# Designing a nanobody against a four-helix bundle protein

The target is a four-helix bundle protein from Planctomycetota.

Target sequence: MPDMTWWETEEMAVYISKTEAALDDWTMSNSQMRLEQNAVNRTAKKINKILSQTTEPEKKVFLVHLAGRIEGLRQHLTERLKRDIPRQGVAPE

Starting nanobody, numbered sequentially along the chain: QVQLVESGGGLVQAGGSLRLSCAASGSILSSYIVGWYRQAPGKQRELVAAIFPDGFTFYADSVKGRFTLSRDNAKNTVYLQMNSLKPEDTAVYYCNVMTEDGYWGQGTQVTVSS

Co-folded model of the target and the binder:
Amino acid sequence: MPDMTWWETEEMAVYISKTEAALDDWTMSNSQMRLEQNAVNRTAKKINKILSQTTEPEKKVFLVHLAGRIEGLRQHLTERLKRDIPRQGVAPE
Amino acid sequence: QVQLVESGGGLVQAGGSLRLSCAASGSILSSYIVGWYRQAPGKQRELVAAIFPDGFTFYADSVKGRFTLSRDNAKNTVYLQMNSLKPEDTAVYYCNVMTEDGYWGQGTQVTVSS
């Protein structure tokens, strides 16, 4: 049987793919993006924890790719939220 | 608290070489996976290469055969040797220690002119 960490990595890959598509689609609201930051942060921590326990070369490569993709998502969300901060109607000081 | 400092960036002609360094204030580089990421203007940060505590290395397809990671535990430093540089390699390069919380350096600019 596959171990529990293997099942979680496949679920994380699906989550990453869906989130990448949603961000590219520009349909995610600011409140949705803030919620996704939390999920992306949790996913990144989990990937790094599984990586620290992984000894098989094929799993290392798969997980390192996931780590790269989740970091790209984290950066994308951060940039989007900086740009999408609501304007207050007064010029910045 | 661990601080990471990248160095070795600069301007180089296509086909040239640079060696990036990632130095840490603590001895954590031998115990964790260390990754090099890069970010070009207007693009997302992407993983370029990573070195594991057991010496296993990963390279993105775009740099495989041209970039080489190594680690000097005595100096608490990881090196990224970049050969046969292309204009497409132009980016800010960041090192990262892959812990649950992660540690990042400030980045070093690499510019490859044609």

All structures and binding outcomes here are computed predictions, and none comes from an assay.

## Round 1

Can changing the binder's threonine 99 to tyrosine and glutamate 100 to histidine be regarded as beneficial?

Result: No, it is predicted to be detrimental. In the starting design, our first template, Thr99 of the CDR3 loop makes a backbone hydrogen bond to target Asn48, while Glu100 grazes target Lys45 and Asn48. The variant cannot be placed reliably. Tyrosine keeps the backbone atoms, so added bulk or the lost negative charge may be responsible.

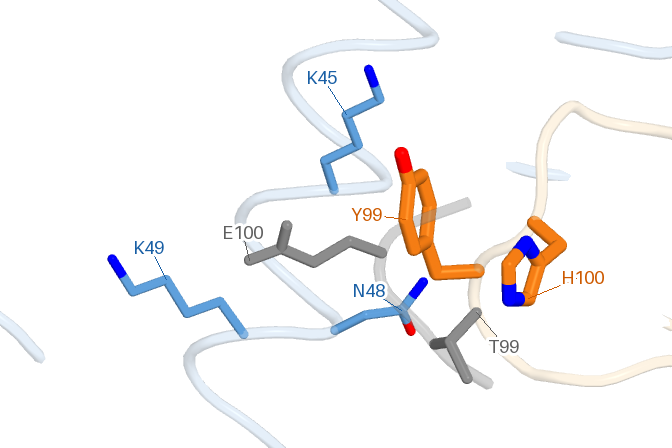
Tyr99 and His100 with target Lys45, Asn48 and Lys49, with old side chains gray, new ones orange and target residues blue. The close-ups each come from a single predicted structure, whose polar contacts are dashed; only those that persist from model to model count as bonds in the text.

## Round 2

Does changing phenylalanine 58 to leucine and glutamate 100 to aspartate damage the interface?

Result: Yes, predicted binding suffers. Phe58, in the binder's CDR2 loop, rests against target Val61, Val64 and His65, and the variant has no dependable pose. Aspartate preserves the charge at a peripheral position, so the lost ring is the likelier cause.

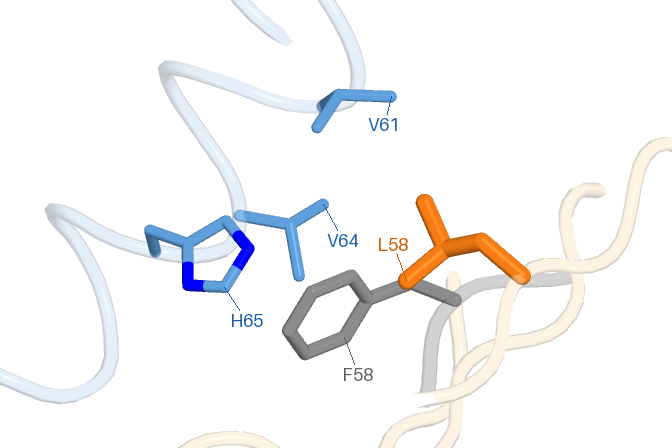
Phenylalanine 58 to leucine, with target Val61, Val64 and His65.

## Round 3

How would you describe the impact of phenylalanine 56 to leucine with aspartate 101 to tyrosine?

Result: Strongly negative, by prediction. The binder's Phe56 covers target Pro57, Lys60 and Val61, whereas Asp101 only brushes target Lys45. No clear binding arrangement emerges. Leucine is still hydrophobic and tyrosine replaces a small acid with a large ring, but their effects cannot be separated here.

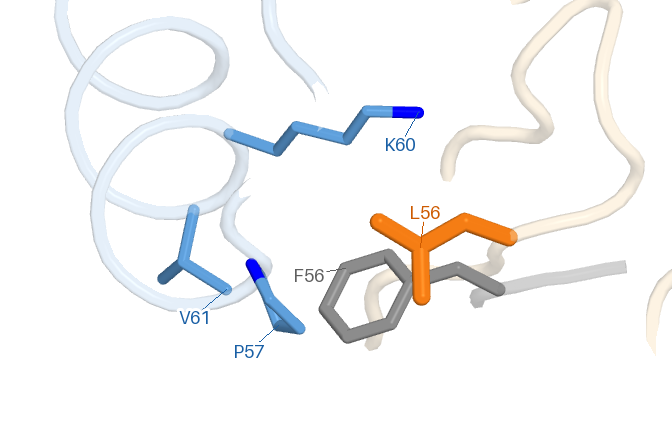
Phenylalanine 56 to leucine, with target Pro57, Lys60 and Val61.

## Round 4

What do phenylalanine 52 to glutamate and phenylalanine 56 to tryptophan do to binding?

Result: They impair it in the model. The binder's Phe52, also in CDR2, lies against target Leu51, Lys60 and Val64, and the variant's position is uncertain. Glutamate could pair with the lysine, but burying a charge beside leucine and valine is probably costly. Tryptophan may also crowd its site.

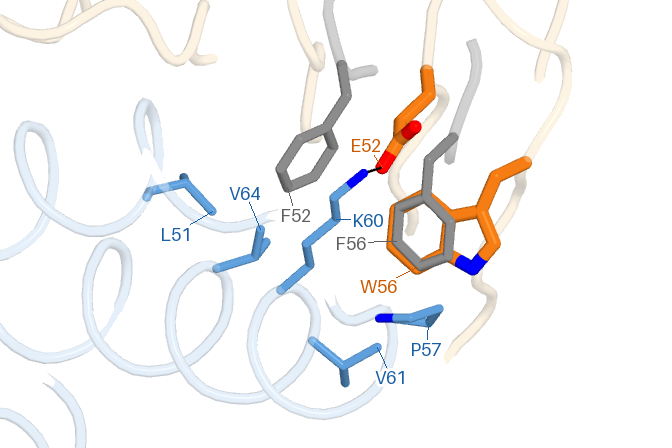
Glu52 and Trp56, with target Leu51, Pro57, Lys60, Val61 and Val64.

## Round 5

Does changing phenylalanine 58 to methionine and aspartate 101 to serine weaken binding?

Result: Yes, predicted binding falls sharply. The model finds no convincing pose. Methionine is hydrophobic but flexible, and may replace a flat ring poorly against target Val61, Val64 and His65. Serine also removes a charge near target Lys45, though that contact is marginal.

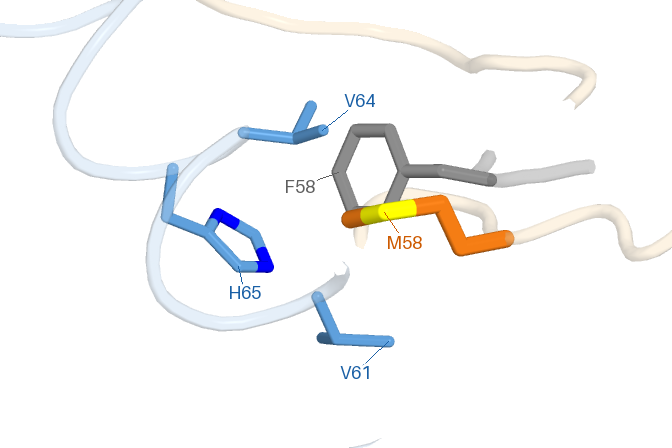
Phenylalanine 58 to methionine, with target Val61, Val64 and His65.

## Round 6

Can aspartate 54 to serine with phenylalanine 58 to leucine be considered helpful?

Result: No, the pair is predicted to be highly detrimental. The binder's Asp54, in CDR2, forms a salt bridge with target Lys60, which neutral serine cannot reproduce. The variant has no reliable placement. It fares worse than the Leu58 design of round 2, hinting that the bridge matters.

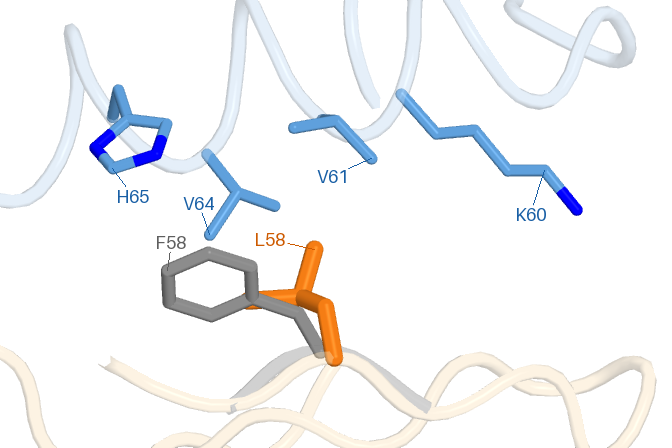
Phenylalanine 58 to leucine, laid onto the template's pose, with target Lys60, Val61, Val64 and His65.

## Round 7

Would you expect phenylalanine 52 to tyrosine and phenylalanine 56 to glycine to damage the interface?

Result: Yes, computed binding suffers greatly. Glycine removes the whole side chain that covers target Pro57, Lys60 and Val61, while tyrosine brings a hydroxyl to the largely nonpolar site around target Leu51 and Val64. Either could explain why no pose is well supported.

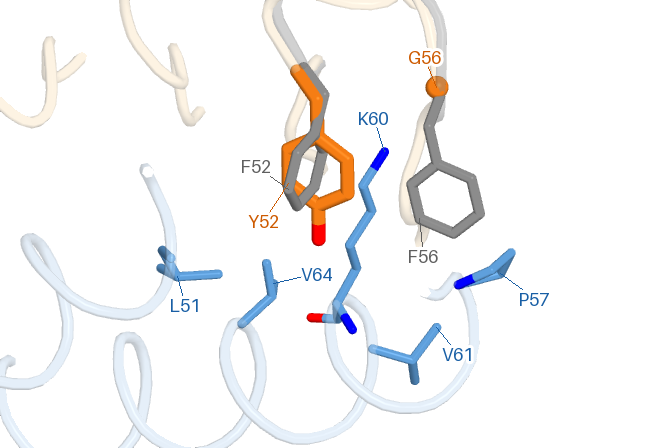
Tyr52 and Gly56, laid onto the template's pose, with target Leu51, Pro57, Lys60, Val61 and Val64.

## Round 8

What is the impact of isoleucine 33 to threonine with phenylalanine 52 to glutamine?

Result: Very negative, according to the model. The binder's Ile33, in CDR1, shares target Leu51 with Phe52. Both substitutions put polar groups against this greasy side chain, which plausibly explains the absence of a trustworthy pose.

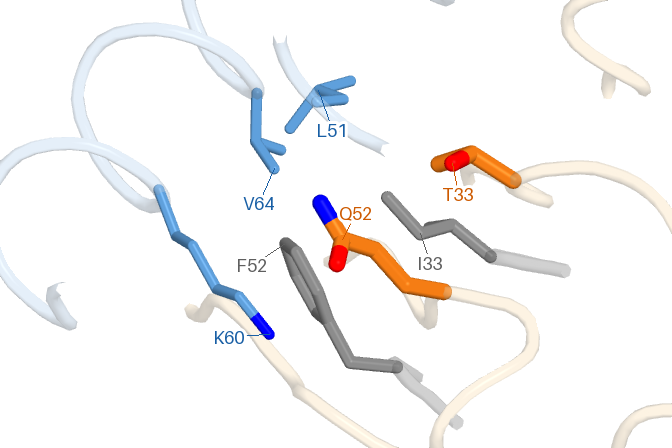
Thr33 and Gln52, with target Leu51, Lys60 and Val64.

## Round 9

How do isoleucine 33 to methionine and phenylalanine 56 to leucine affect binding?

Result: They are predicted to impair it severely. The side chains facing target Leu51 and target Pro57, Lys60 and Val61 stay hydrophobic, yet the variant cannot be positioned with confidence. Shape may matter, since methionine lacks isoleucine's compact branching, but the contacts do not settle it.

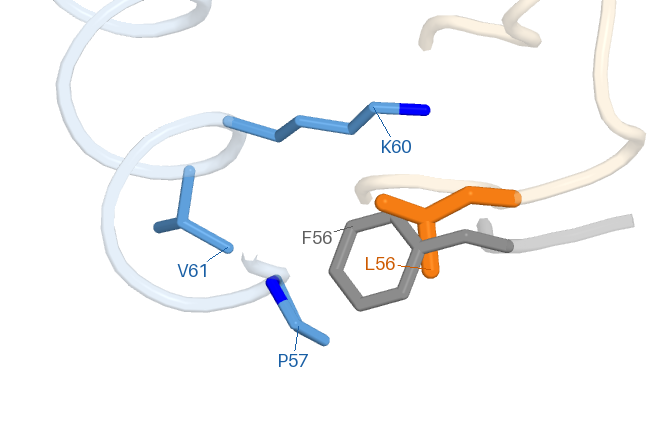
Phenylalanine 56 to leucine, with target Pro57, Lys60 and Val61.

## Round 10

Does changing phenylalanine 56 to leucine and phenylalanine 58 to tyrosine weaken binding?

Result: No, it greatly strengthens predicted binding, and both substitutions enter the template. Leu56 retains the contacts with target Pro57, Lys60 and Val61. Tyr58 gives up target Val61 but stays against Val64 and His65, adding a hydrogen bond to the histidine. In the binder's framework, Gln39 gains a hydrogen bond to target Gln75, Arg45 meets that same residue, and Gln44 touches target Gly72.

Leu56 also appears in two poorer designs, so its partner matters. Tyrosine's combination of a ring and a hydroxyl is an appealing explanation, although the gain belongs to the pair.

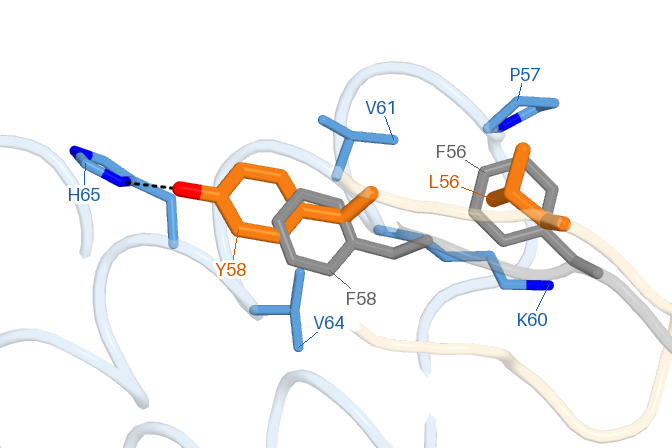
Leu56 and Tyr58, with target Pro57, Lys60, Val61, Val64 and His65.

## Round 11

Can phenylalanine 52 to tryptophan with tyrosine 58 to methionine be regarded as beneficial?

Result: No, the predicted harm is large. Methionine gives up both the ring and the hydrogen bond at target His65, and tryptophan may be too big for the space among target Leu51, Lys60 and Val64. The model cannot settle on a pose.

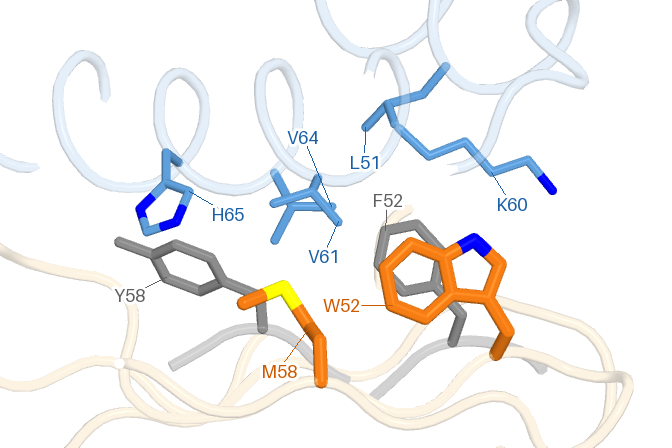
Trp52 and Met58, with target Leu51, Lys60, Val61, Val64 and His65.

## Round 12

Does changing aspartate 54 to methionine and glutamate 100 to serine damage the interface?

Result: Yes, modelled binding suffers. The salt bridge to target Lys60 disappears, and Met54 finds no lasting contact. The binder adopts a different pose, in which Ser100 hydrogen-bonds to target Glu20 and Arg69, whereas Glu100 only skimmed target Asn48. New hydrogen bonds evidently need not make up for losing the original arrangement.

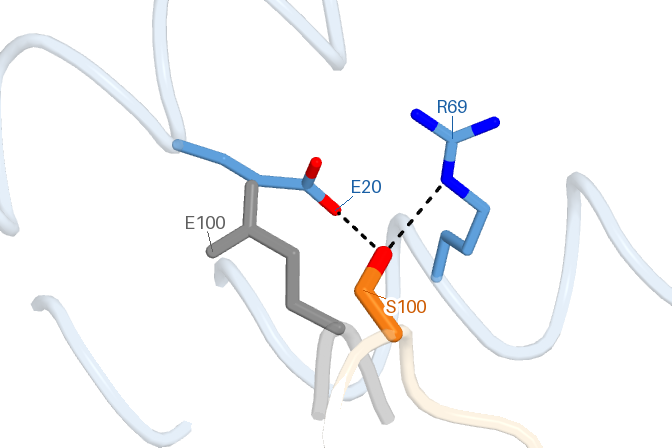
Glutamate 100 to serine, with the old binder laid onto the new pose, beside target Glu20 and Arg69.

## Round 13

How would you describe the impact of serine 31 to aspartate with tyrosine 58 to phenylalanine?

Result: Strongly negative in the prediction. The binder's position 31, in CDR1, has no steady contact before or after. Phe58 keeps target Val64 but loses both packing and hydrogen bonding with His65, and the binder's Gln44 loses its hydrogen bond to target His76. This supports a role for the tyrosine hydroxyl, though the new charge at 31 could act indirectly.

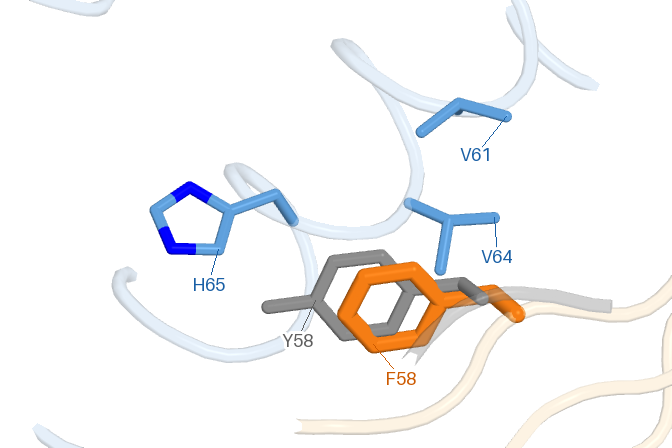
Tyrosine 58 to phenylalanine, with target Val61, Val64 and His65.

## Round 14

What do isoleucine 33 to phenylalanine and leucine 56 to methionine do to binding?

Result: They weaken it greatly in the model. No reliable pose remains. A ring may be too bulky against target Leu51, and methionine may fit target Pro57, Lys60 and Val61 less snugly than leucine. As in round 9, staying hydrophobic is not enough.

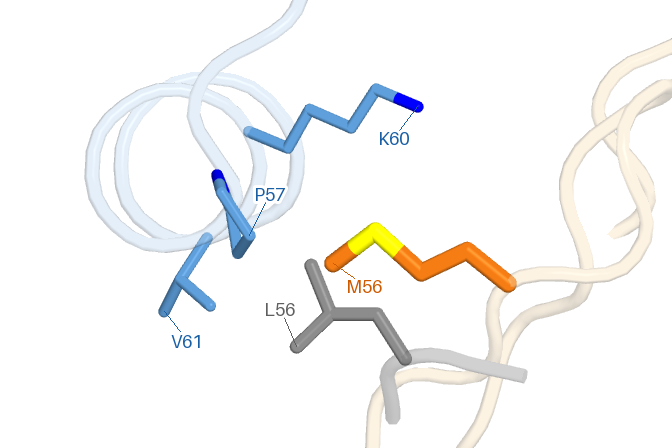
Leucine 56 to methionine, with target Pro57, Lys60 and Val61.

## Round 15

Does changing tyrosine 32 to lysine and aspartate 101 to serine weaken binding?

Result: No, it strengthens predicted binding, and both substitutions join the template. Neither position, in CDR1 and CDR3 respectively, touches the target steadily before or after. Elsewhere, the binder's Ile33 gains contact with target Val64, Tyr58 with target Val61, and Met98 with target Ala67. The binder's Tyr37 loses target Gly68, and Gln39 loses its bond to target Gln75.

The loops may settle differently, or the more positive charge may help, but direct contacts do not explain the gain. Ser101's presence here also points toward Met58 as the problem in round 5.

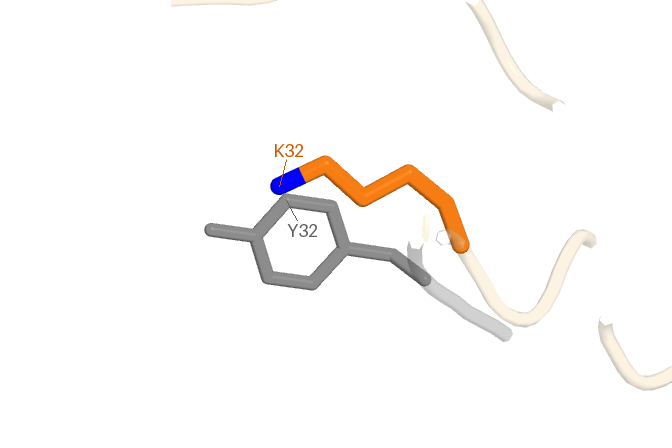
Tyrosine 32 to lysine, with no target residue close enough to be drawn.

## Round 16

Can phenylalanine 52 to isoleucine with aspartate 54 to tyrosine be considered an improvement?

Result: No, it is predicted to be very harmful. The template grips target Lys60 twice, through Phe52, which also touches target Val64, and through the Asp54 salt bridge. Removing that ring and that charge together probably explains why the variant lacks a credible pose.

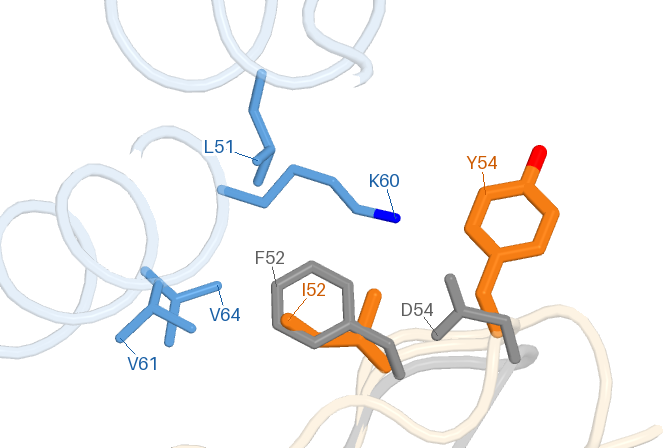
Ile52 and Tyr54, laid onto the template's pose, with target Leu51, Lys60, Val61 and Val64.

## Round 17

Would leucine 56 to tyrosine and tyrosine 58 to histidine damage the interface?

Result: Yes, predicted binding suffers badly. The pose shifts, leaving Tyr56 just brushing target Val61, and His58 against that valine without target Val64 or His65. The binder's Tyr37 trades target Glu71 for Gly68 and a hydrogen bond to the Val64 backbone. Its Gln44 leaves target Gly72 and bonds to Glu20, while its Gln39 loses a bond to target Glu79. Histidine may be too short to stand in for tyrosine, and the new framework contacts apparently cannot compensate.

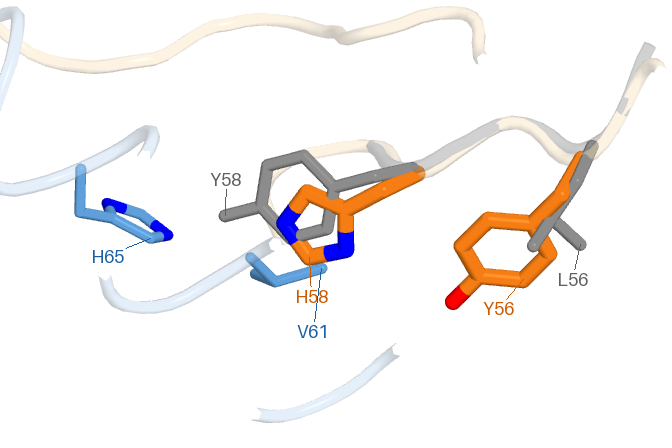
Tyr56 and His58, with the old binder laid onto the new pose, beside target Val61 and His65.

## Round 18

What is the impact of leucine 56 to arginine with threonine 57 to asparagine?

Result: Sharply negative, as computed. Arginine brings a positive charge to the nonpolar surface of target Pro57 and Val61, beside the equally positive Lys60. The binder's Thr57 only grazes target Val61, so arginine is the likelier reason that no dependable pose is found.

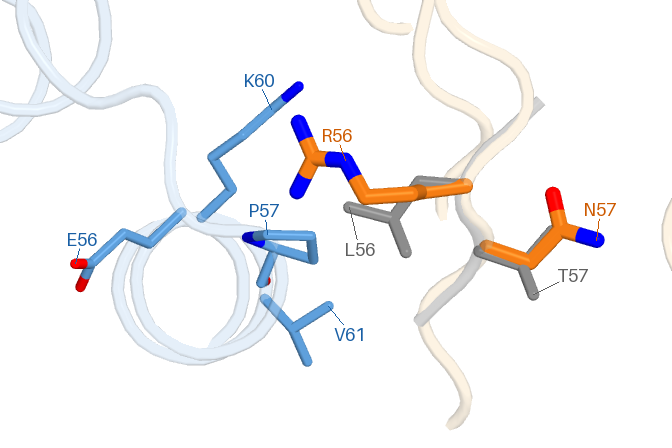
Arg56 and Asn57, laid onto the template's pose, with target Glu56, Pro57, Lys60 and Val61.

## Round 19

How do isoleucine 33 to valine and tyrosine 58 to aspartate affect binding?

Result: They are predicted to impair it greatly. Valine shortens the reach toward target Leu51 and Val64. Aspartate could in principle bond to target His65, but it replaces a ring with a charge beside two valines. The variant's placement is unresolved.

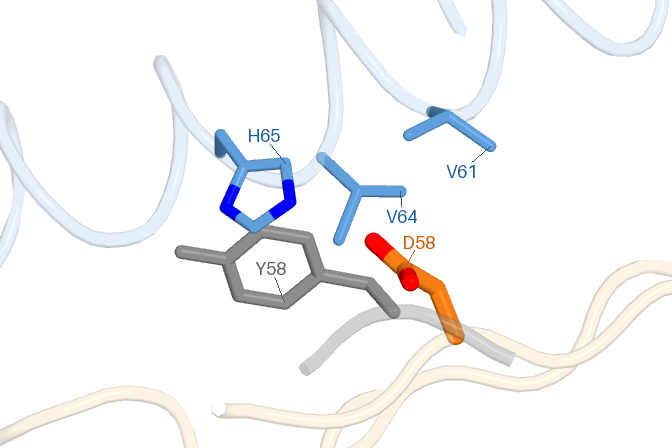
Tyrosine 58 to aspartate, with target Val61, Val64 and His65.

## What this target wants from a binder

The best design is the round 15 template, carrying Lys32, Leu56, Tyr58 and Ser101. Its interface is modelled with confidence, and its predicted binding is far better than the starting design's.

Final sequence: QVQLVESGGGLVQAGGSLRLSCAASGSILSSKIVGWYRQAPGKQRELVAAIFPDGLTYYADSVKGRFTLSRDNAKNTVYLQMNSLKPEDTAVYYCNVMTESGYWGQGTQVTVSS

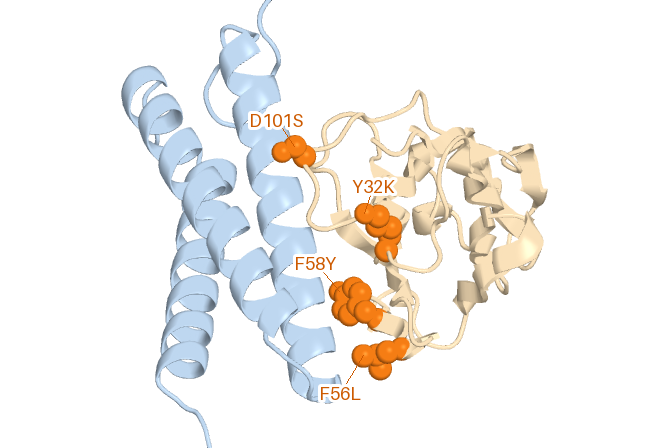
The final complex, with the target pale blue, the binder pale orange and the side chains that differ from the start as orange spheres.

The predictions favor closely fitted hydrophobic side chains over the helical patch formed by target Leu51, Pro57, Val61 and Val64. On the binder, that means branched Ile33 and Leu56 alongside aromatic Phe52. They also favor two polar anchors: acidic Asp54 against target Lys60, and Tyr58, which covers both target valines while hydrogen-bonding to His65.

The binder's framework extends this interface. Leu47 meets target Val64 and Gly68, Tyr37 and Trp104 meet target Glu71, and Arg45 meets target Gln75, while Gln44 and Gln39 hydrogen-bond to target His76 and Glu79 respectively. In CDR3, Met98 touches target Val64 and Ala67, and Thr99 touches target Asn48. The framework is never substituted, so its preferences remain untested.

The predictions argue against placing charges on the hydrophobic patch, giving up the salt bridge, reshaping the binder's positions 33 and 52, or replacing Tyr58, even with phenylalanine. Residues just outside the interface, such as the binder's 32 and 101, may offer room for gains. Because every round changes two residues, each single-position preference is an inference.